User: A proline sits in a loop of my target, an HxlR-family transcriptional regulator, facing a two-helix minibinder.

Target: MPVQSSDDLEHIRSVLDELTGKWSLLVLNALCDGPARFNALKRINKGVSQKALTQCLRRLEASGLITRTVVSTSPVAVVYAVSDLGASLEPHLKGLLQWSLDHRQQVAEARETFMNGGAARQFADAENHPPGSDGRSGPSGS

Starting binder: SRRERRRRARRVLPDRMRRWRRRMARARRRLRELGLSPAGIAAVLRSLRRHFERAASPLLSILDD

Predicted structure:
Amino acid sequence: MPVQSSDDLEHIRSVLDELTGKWSLLVLNALCDGPARFNALKRINKGVSQKALTQCLRRLEASGLITRTVVSTSPVAVVYAVSDLGASLEPHLKGLLQWSLDHRQQVAEARETFMNGGAARQFADAENHPPGSDGRSGPSGS
Amino acid sequence: SRRERRRRARRVLPDRMRRWRRRMARARRRLRELGLSPAGIAAVLRSLRRHFERAASPLLSILDD
Repeated sequence: MPVQSSDDLEHIRSVLDELTGKWSLLVLNALCDGPARFNALKRINKGVSQKALTQCLRRLEASGLITRTVVSTSPVAVVYAVSDLGASLEPHLKGLLQWSLDHRQQVAEARETFMNGGAARQFADAENHPPGSDGRSGPSGS
Repeated sequence: SRRERRRRARRVLPDRMRRWRRRMARARRRLRELGLSPAGIAAVLRSLRRHFERAASPLLSILDD
């Protein structure tokens, strides 16, 4: 088993901080599938703003996880690609994505059960705190 | 130790080279699908090779000794 010193944990945290951006792992995953231009990355990652994607790509490039290459100057064209270092994350990243797909329903069901349990707790609170004390009604149903 | 570092380098570098070569082949295929000119493809592959060579330089230096 690897040593789990405080230095090891700080090293791990430092690396993970580079990957914790909202879009970082998804952008890196897209580039693991092949080089891409900015607009293709934006289309793959629906909902990302141009500013957020620009900042994400700069962070990934600064961390050595991707490369940015100007391939034409008239007109300007830029291609992003995963580096050797970034590619070493690919099996771990793909594993996490696959886990997410495989367990999507189990996670959704757990959330539904939790939210239903919260509704039951609201009913219990309403019975212990009769309506009219603060003007709020209990939850609907049951 | 230096001896342990050389043993590790001999074990790790061949696998890393094989994975890198596969990634370069995949990248070349994808770049052709993107419609880049041969010069544009070469530019991207040079950038990827340079980055790989910088990362691999310590291992290569150990093995050259």

How do they meet?

Model: The binder's first helix covers that proline, target P35, and forms salt bridges with target D84. Its second helix lies across the target's strands. All structures and outcomes here are computed predictions, not laboratory measurements.

User: What do the binder mutations R23→F, A27→F, L34→W and F52→I do?

Model: R23 and F52 contact target D84, while A27 rests on target P35 and L34 grazes it. Computed binding goes down sharply, with no reliable pose. Three new aromatics may crowd the interface.

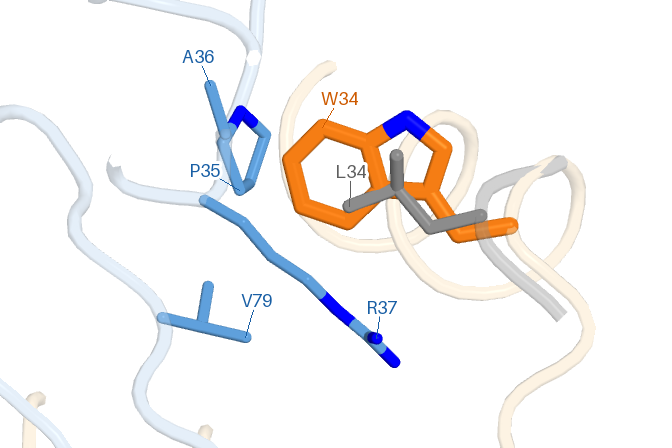
L34→W near target P35, A36 and R37, with the old side chain gray, the new orange and target residues blue. Here and below, any dashes link polar atoms that lie close in one sampled model; the text goes by what most predictions agree on, which may be fewer bonds.

User: And R23→K, V44→I and S47→P?

Model: R23 pairs with target D84, V44 meets target T69 and V79, and S47 skims target T67 and T69. Computed binding goes down. The binder shifts, bringing K23 to target D33, I44 to target P35 and T69, and P47 to target V82 through D84. Proline may distort the second helix.

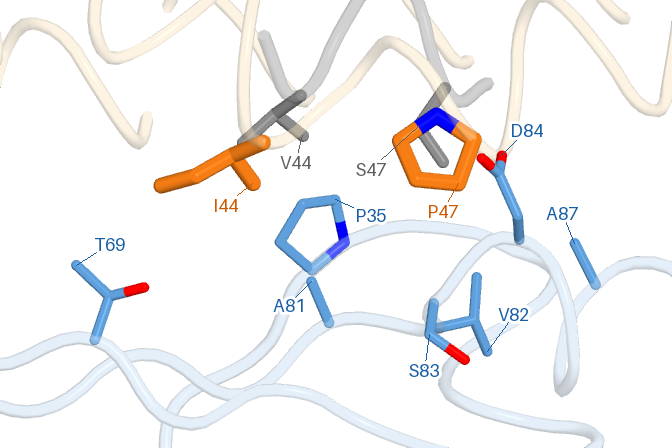
V44→I and S47→P with target P35, T69 and V82 through D84.

User: What about R16→M, R26→H, L34→K and H51→Y?

Model: The old residues respectively touch target D84, the C32 backbone, the P35 loop (lightly), and T67 and S83. This variant sends computed binding far down, leaving no dependable structure to explain why.

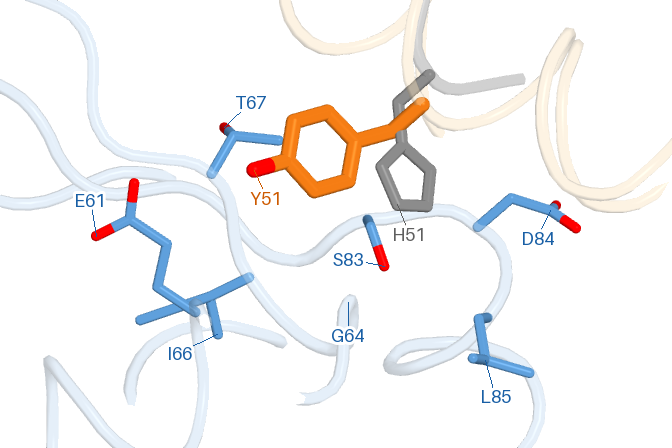
H51→Y beside target T67, S83 and D84.

User: Suppose H51→Y comes with R23→E and L34→A?

Model: H51 meets target T67 and S83, R23 bridges to target D84, and L34 brushes target P35. Again computed binding falls steeply. Placement is uncertain, but glutamate could repel the target's acidic patch.

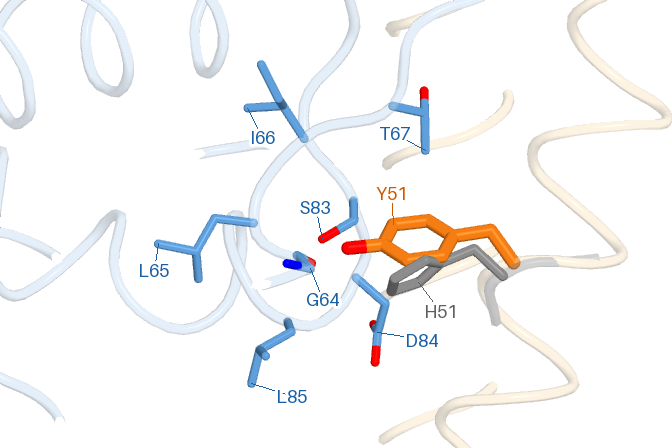
H51→Y near target G64, T67 and S83.

User: L34→M alone?

Model: L34, late in the first helix, only grazes target P35, A36 and R37. Computed binding goes up, making this the working design. M34 settles against all three plus target V79, probably because its flexible, unbranched chain reaches farther.

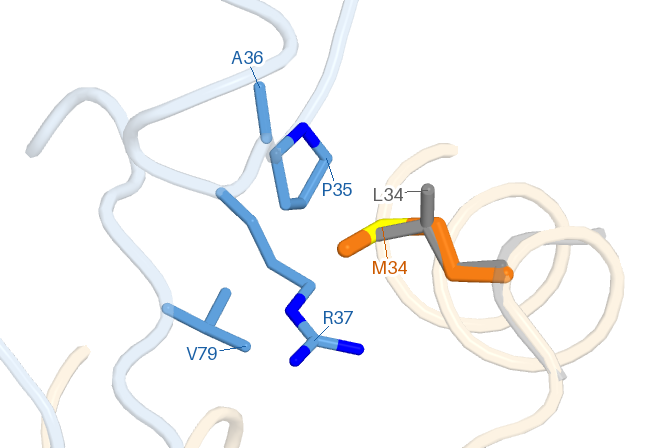
L34→M with target P35, A36, R37 and V79.

User: How about A27→H, G40→E, H51→A and L60→R?

Model: A27 touches target P35, G40 skims target V71, H51 meets target T67 and S83, and L60 has no steady partner. Computed binding holds about level, so none is kept. H27 hydrogen-bonds to the target's V82 backbone and E40 leans on target V71, perhaps offsetting lost packing at binder positions 36 and 51.

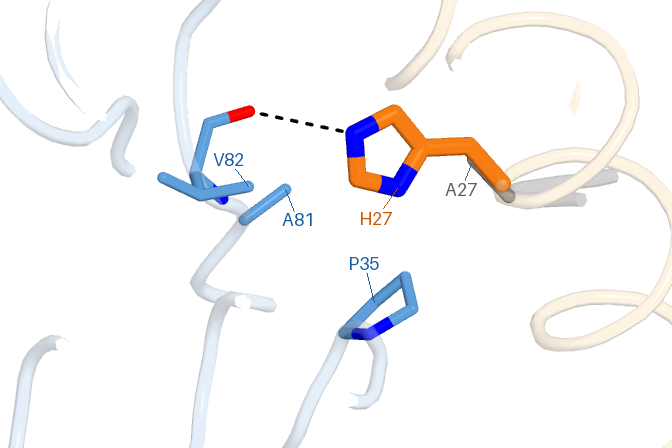
A27→H beside target P35, A81 and V82.

User: M24→F, M34→A, G40→E and L48→G?

Model: M24 lacks steady contacts, M34 covers the target's P35 loop, G40 brushes target V71, and L48 rests on target T67 and A81. Computed binding drops a long way, without a trustworthy pose. Truncating M34 and L48 likely removes nonpolar packing.

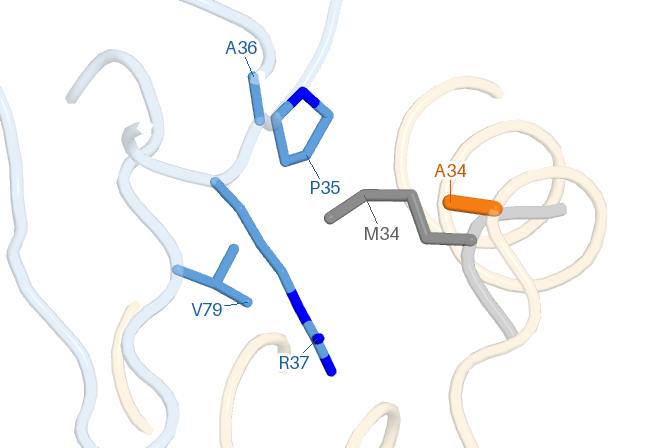
M34→A near target P35, R37 and V79.

User: What does A43→S do?

Model: A43 scarcely reaches target T69. Computed binding is essentially unchanged, and alanine stays. Serine makes the same marginal contact, suggesting its hydroxyl adds little.

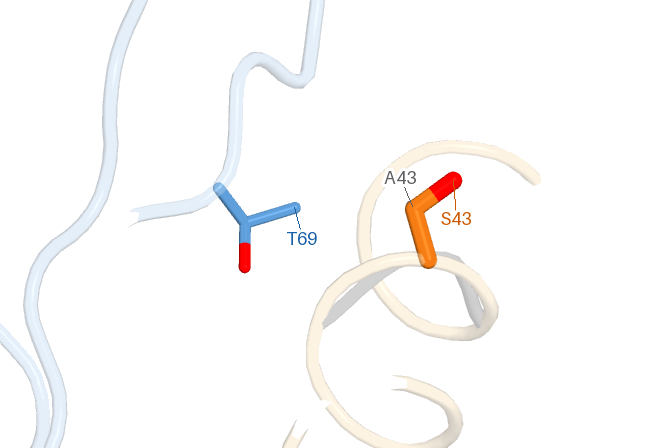
A43→S beside target T69.

User: And R26→E, R30→A, G40→R and F52→E?

Model: R26 and G40 graze target C32 and V71 respectively, R30 covers target G34 and P35, and F52 meets target D84. Down goes computed binding, by a wide margin. No pose is reliable, though the glutamates may repel target D33 and D84.

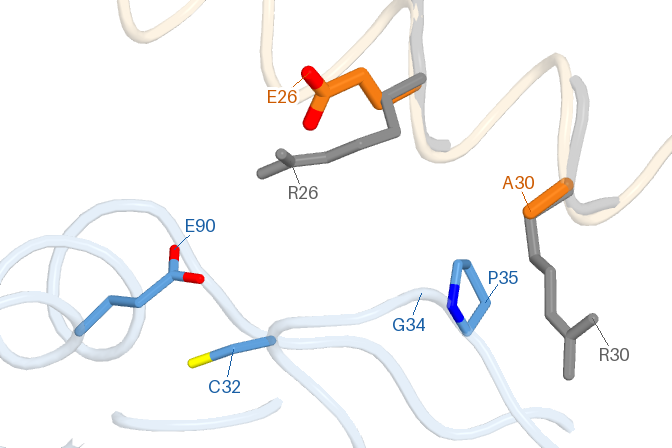
R30→A and R26→E near target C32, G34 and P35.

User: M34→S, L36→E, H51→R and I62→L?

Model: M34 covers the target's P35 loop, L36 in the binder's loop touches target V71 and V79, H51 meets target T67 and S83, and I62 has no stable contact. Computed binding goes down. E36 gains a salt bridge to target R37 and R51 retains target S83, but S34 disengages. Lost packing plausibly outweighs the new charge pair.

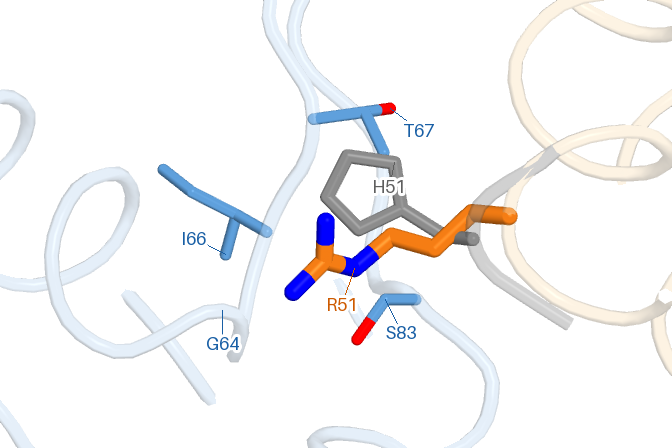
H51→R with target T67 and S83.

User: What about R16→H, W20→Y, R26→H and A43→L?

Model: R16 pairs with target D84, while the others lightly touch target D84, C32 and T69 respectively. Computed binding barely moves, and the working design stands. The salt bridge disappears, but H26 hydrogen-bonds to the target's D33 backbone, possibly compensating.

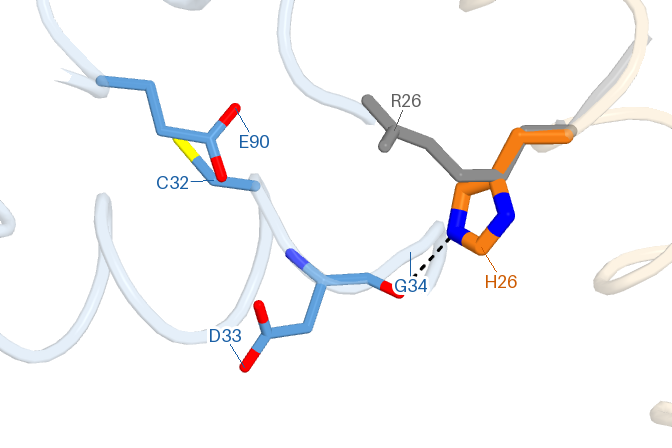
R26→H near target C32, D33 and G34.

User: R23→L, R26→I, S47→V and L48→F?

Model: R23 contacts target D84 and A87, R26 skims target C32, S47 grazes target T67 and T69, and L48 meets target T67 and A81. The result is a large fall in computed binding. V47 packs against both threonines, but L23 and I26 hardly engage, and F48 loses target T67. Binder R19 picks up target D84, apparently without making up the difference.

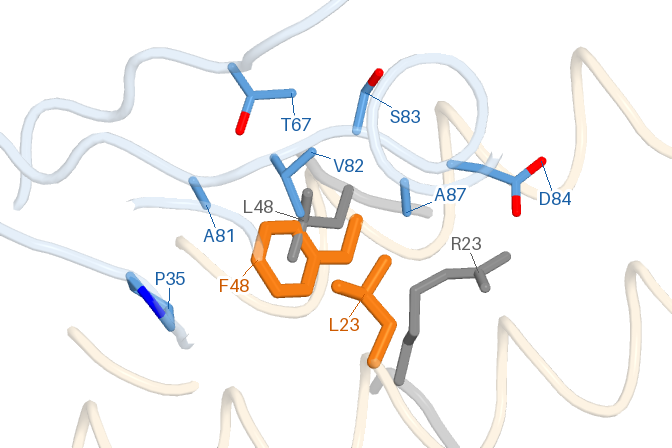
L48→F and R23→L with target T67, A81 and D84.

User: And R26→S, L31→I, L36→A and L48→V?

Model: R26 brushes target C32, and the three leucines together cover target P35, V71, V79, T67 and A81. Computed binding plunges, and the pose is unresolved. Shortening or reshaping those leucines may spoil their fit.

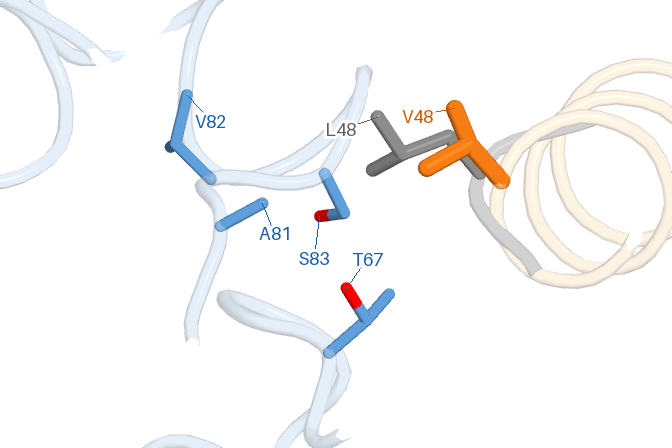
L48→V near target T67 and A81.

User: R23→Y by itself?

Model: R23 bridges to target D84 and touches target A87. Computed binding stays roughly even, so arginine remains. Tyrosine hydrogen-bonds to the backbone of the target's L31 and V82 and lies against its C32, G34 and V82, which seems to replace the salt bridge.

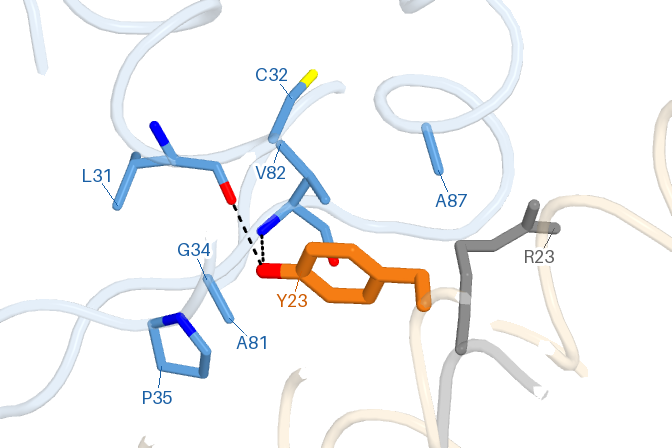
R23→Y among target L31, C32, G34 and V82.

User: How about A27→N, S47→N and A55→Y?

Model: A27 sits on target P35, S47 skims target T67 and T69, and A55 has no steady contact. Computed binding goes up, and all three join the working design. N47 hydrogen-bonds to target T69 and the R68 backbone, N27 keeps target P35, and Y55 remains unengaged. Binder R23 switches from target D84 to E90. The longer reach of N47's amide may help, though no variant isolates it.

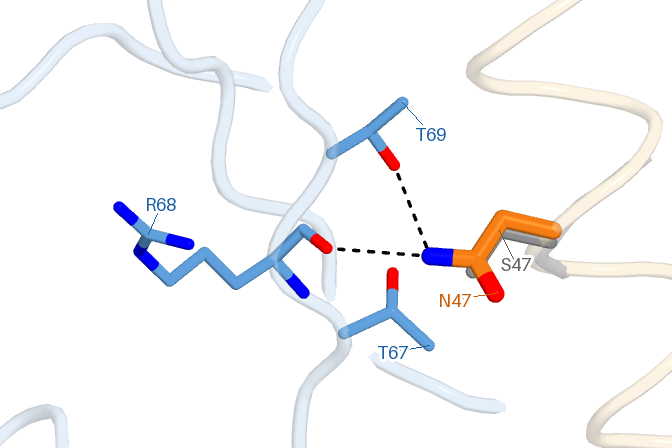
S47→N beside target T67, R68 and T69.

User: What does L31→K do?

Model: Binder L31 lies against target P35. This single mutation takes computed binding far down, with no credible pose. The nonpolar proline ring probably suits leucine much better than a charged neighbour.

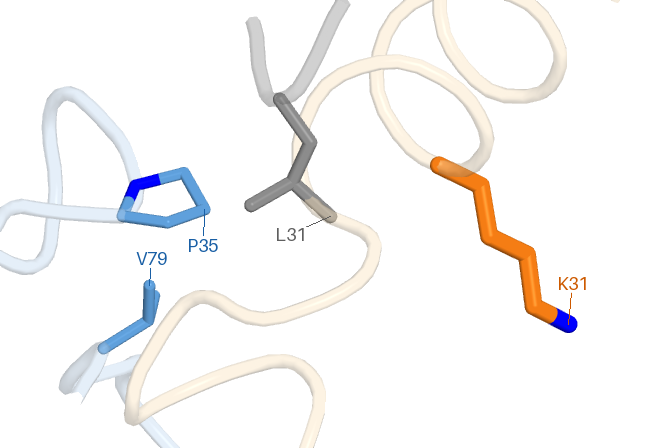
L31→K near target P35 and V79.

User: W20→H, R46→E, H51→A and E53→A?

Model: W20 grazes target D84, H51 contacts target G64, T67 and S83, and the other two lack steady partners. Computed binding rises, so this variant becomes the working design. H20 hydrogen-bonds to target D84, A51 barely engages, and binder Y55 now rests on target D84 and L85, while binder R16 loses its salt bridge. Alanine may make room for the tyrosine, but the four effects cannot be separated.

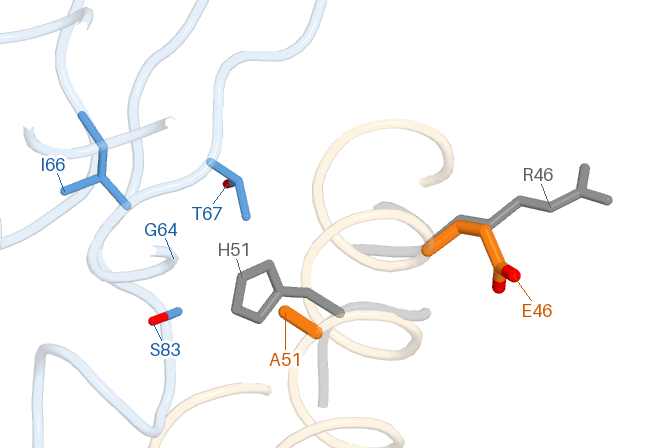
H51→A and R46→E with target G64, T67 and S83.

User: And R30→K, L31→K, V44→A and Y55→L?

Model: R30 bonds to the target's D33 backbone and, with binder L31, covers target P35. V44 meets target T69 and V79, and Y55 meets target D84 and L85. Computed binding goes down heavily, with no settled pose. L31→K could suffice, given its effect alone.

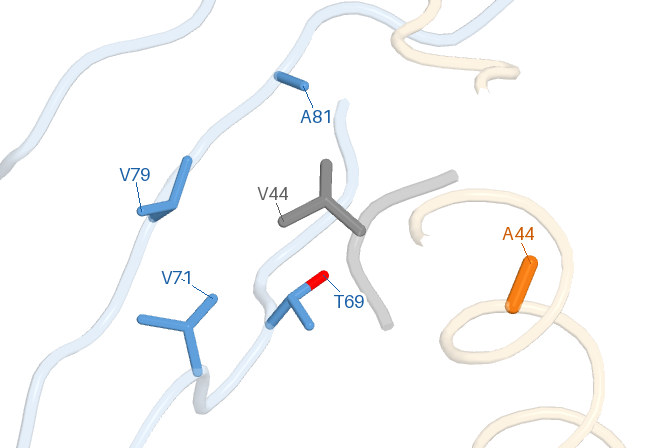
V44→A near target T69 and V79.

User: Which design is best overall?

Model: The one carrying W20→H, A27→N, L34→M, R46→E, S47→N, H51→A, E53→A and A55→Y, whose computed binding is far above the start's.

Final binder: SRRERRRRARRVLPDRMRRHRRRMARNRRRLREMGLSPAGIAAVLENLRRAFARYASPLLSILDD

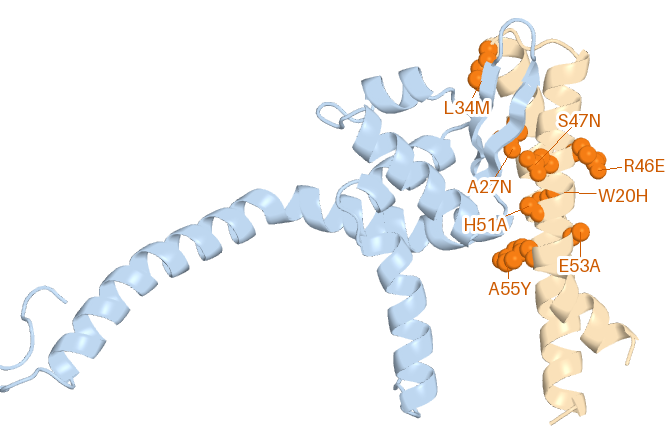
The final complex, with the target pale blue, the binder pale orange and side chains differing from the start as orange spheres.

User: What does this target want from a binder?

Model: The predictions favor nonpolar cover for target P35 and its loop, from leucine at binder position 31 and methionine at 34, both supported by single mutations. Binder L36, V44 and L48 extend that cover over the target's strands, though their evidence comes from combined changes.

Around this core, the favored design has asparagine at 47 bonding to a target strand, arginines at 26 and 30 bonding to target backbone, and histidine at 20 with aromatics at 52 and 55 around target D84. Position 23 accepts arginine or tyrosine, both long hydrogen-bond donors.

The predictions argue against lysine at 31 and, less certainly, against shrinking the nonpolar core, putting proline in the second helix, or facing the target's acidic residues with glutamates.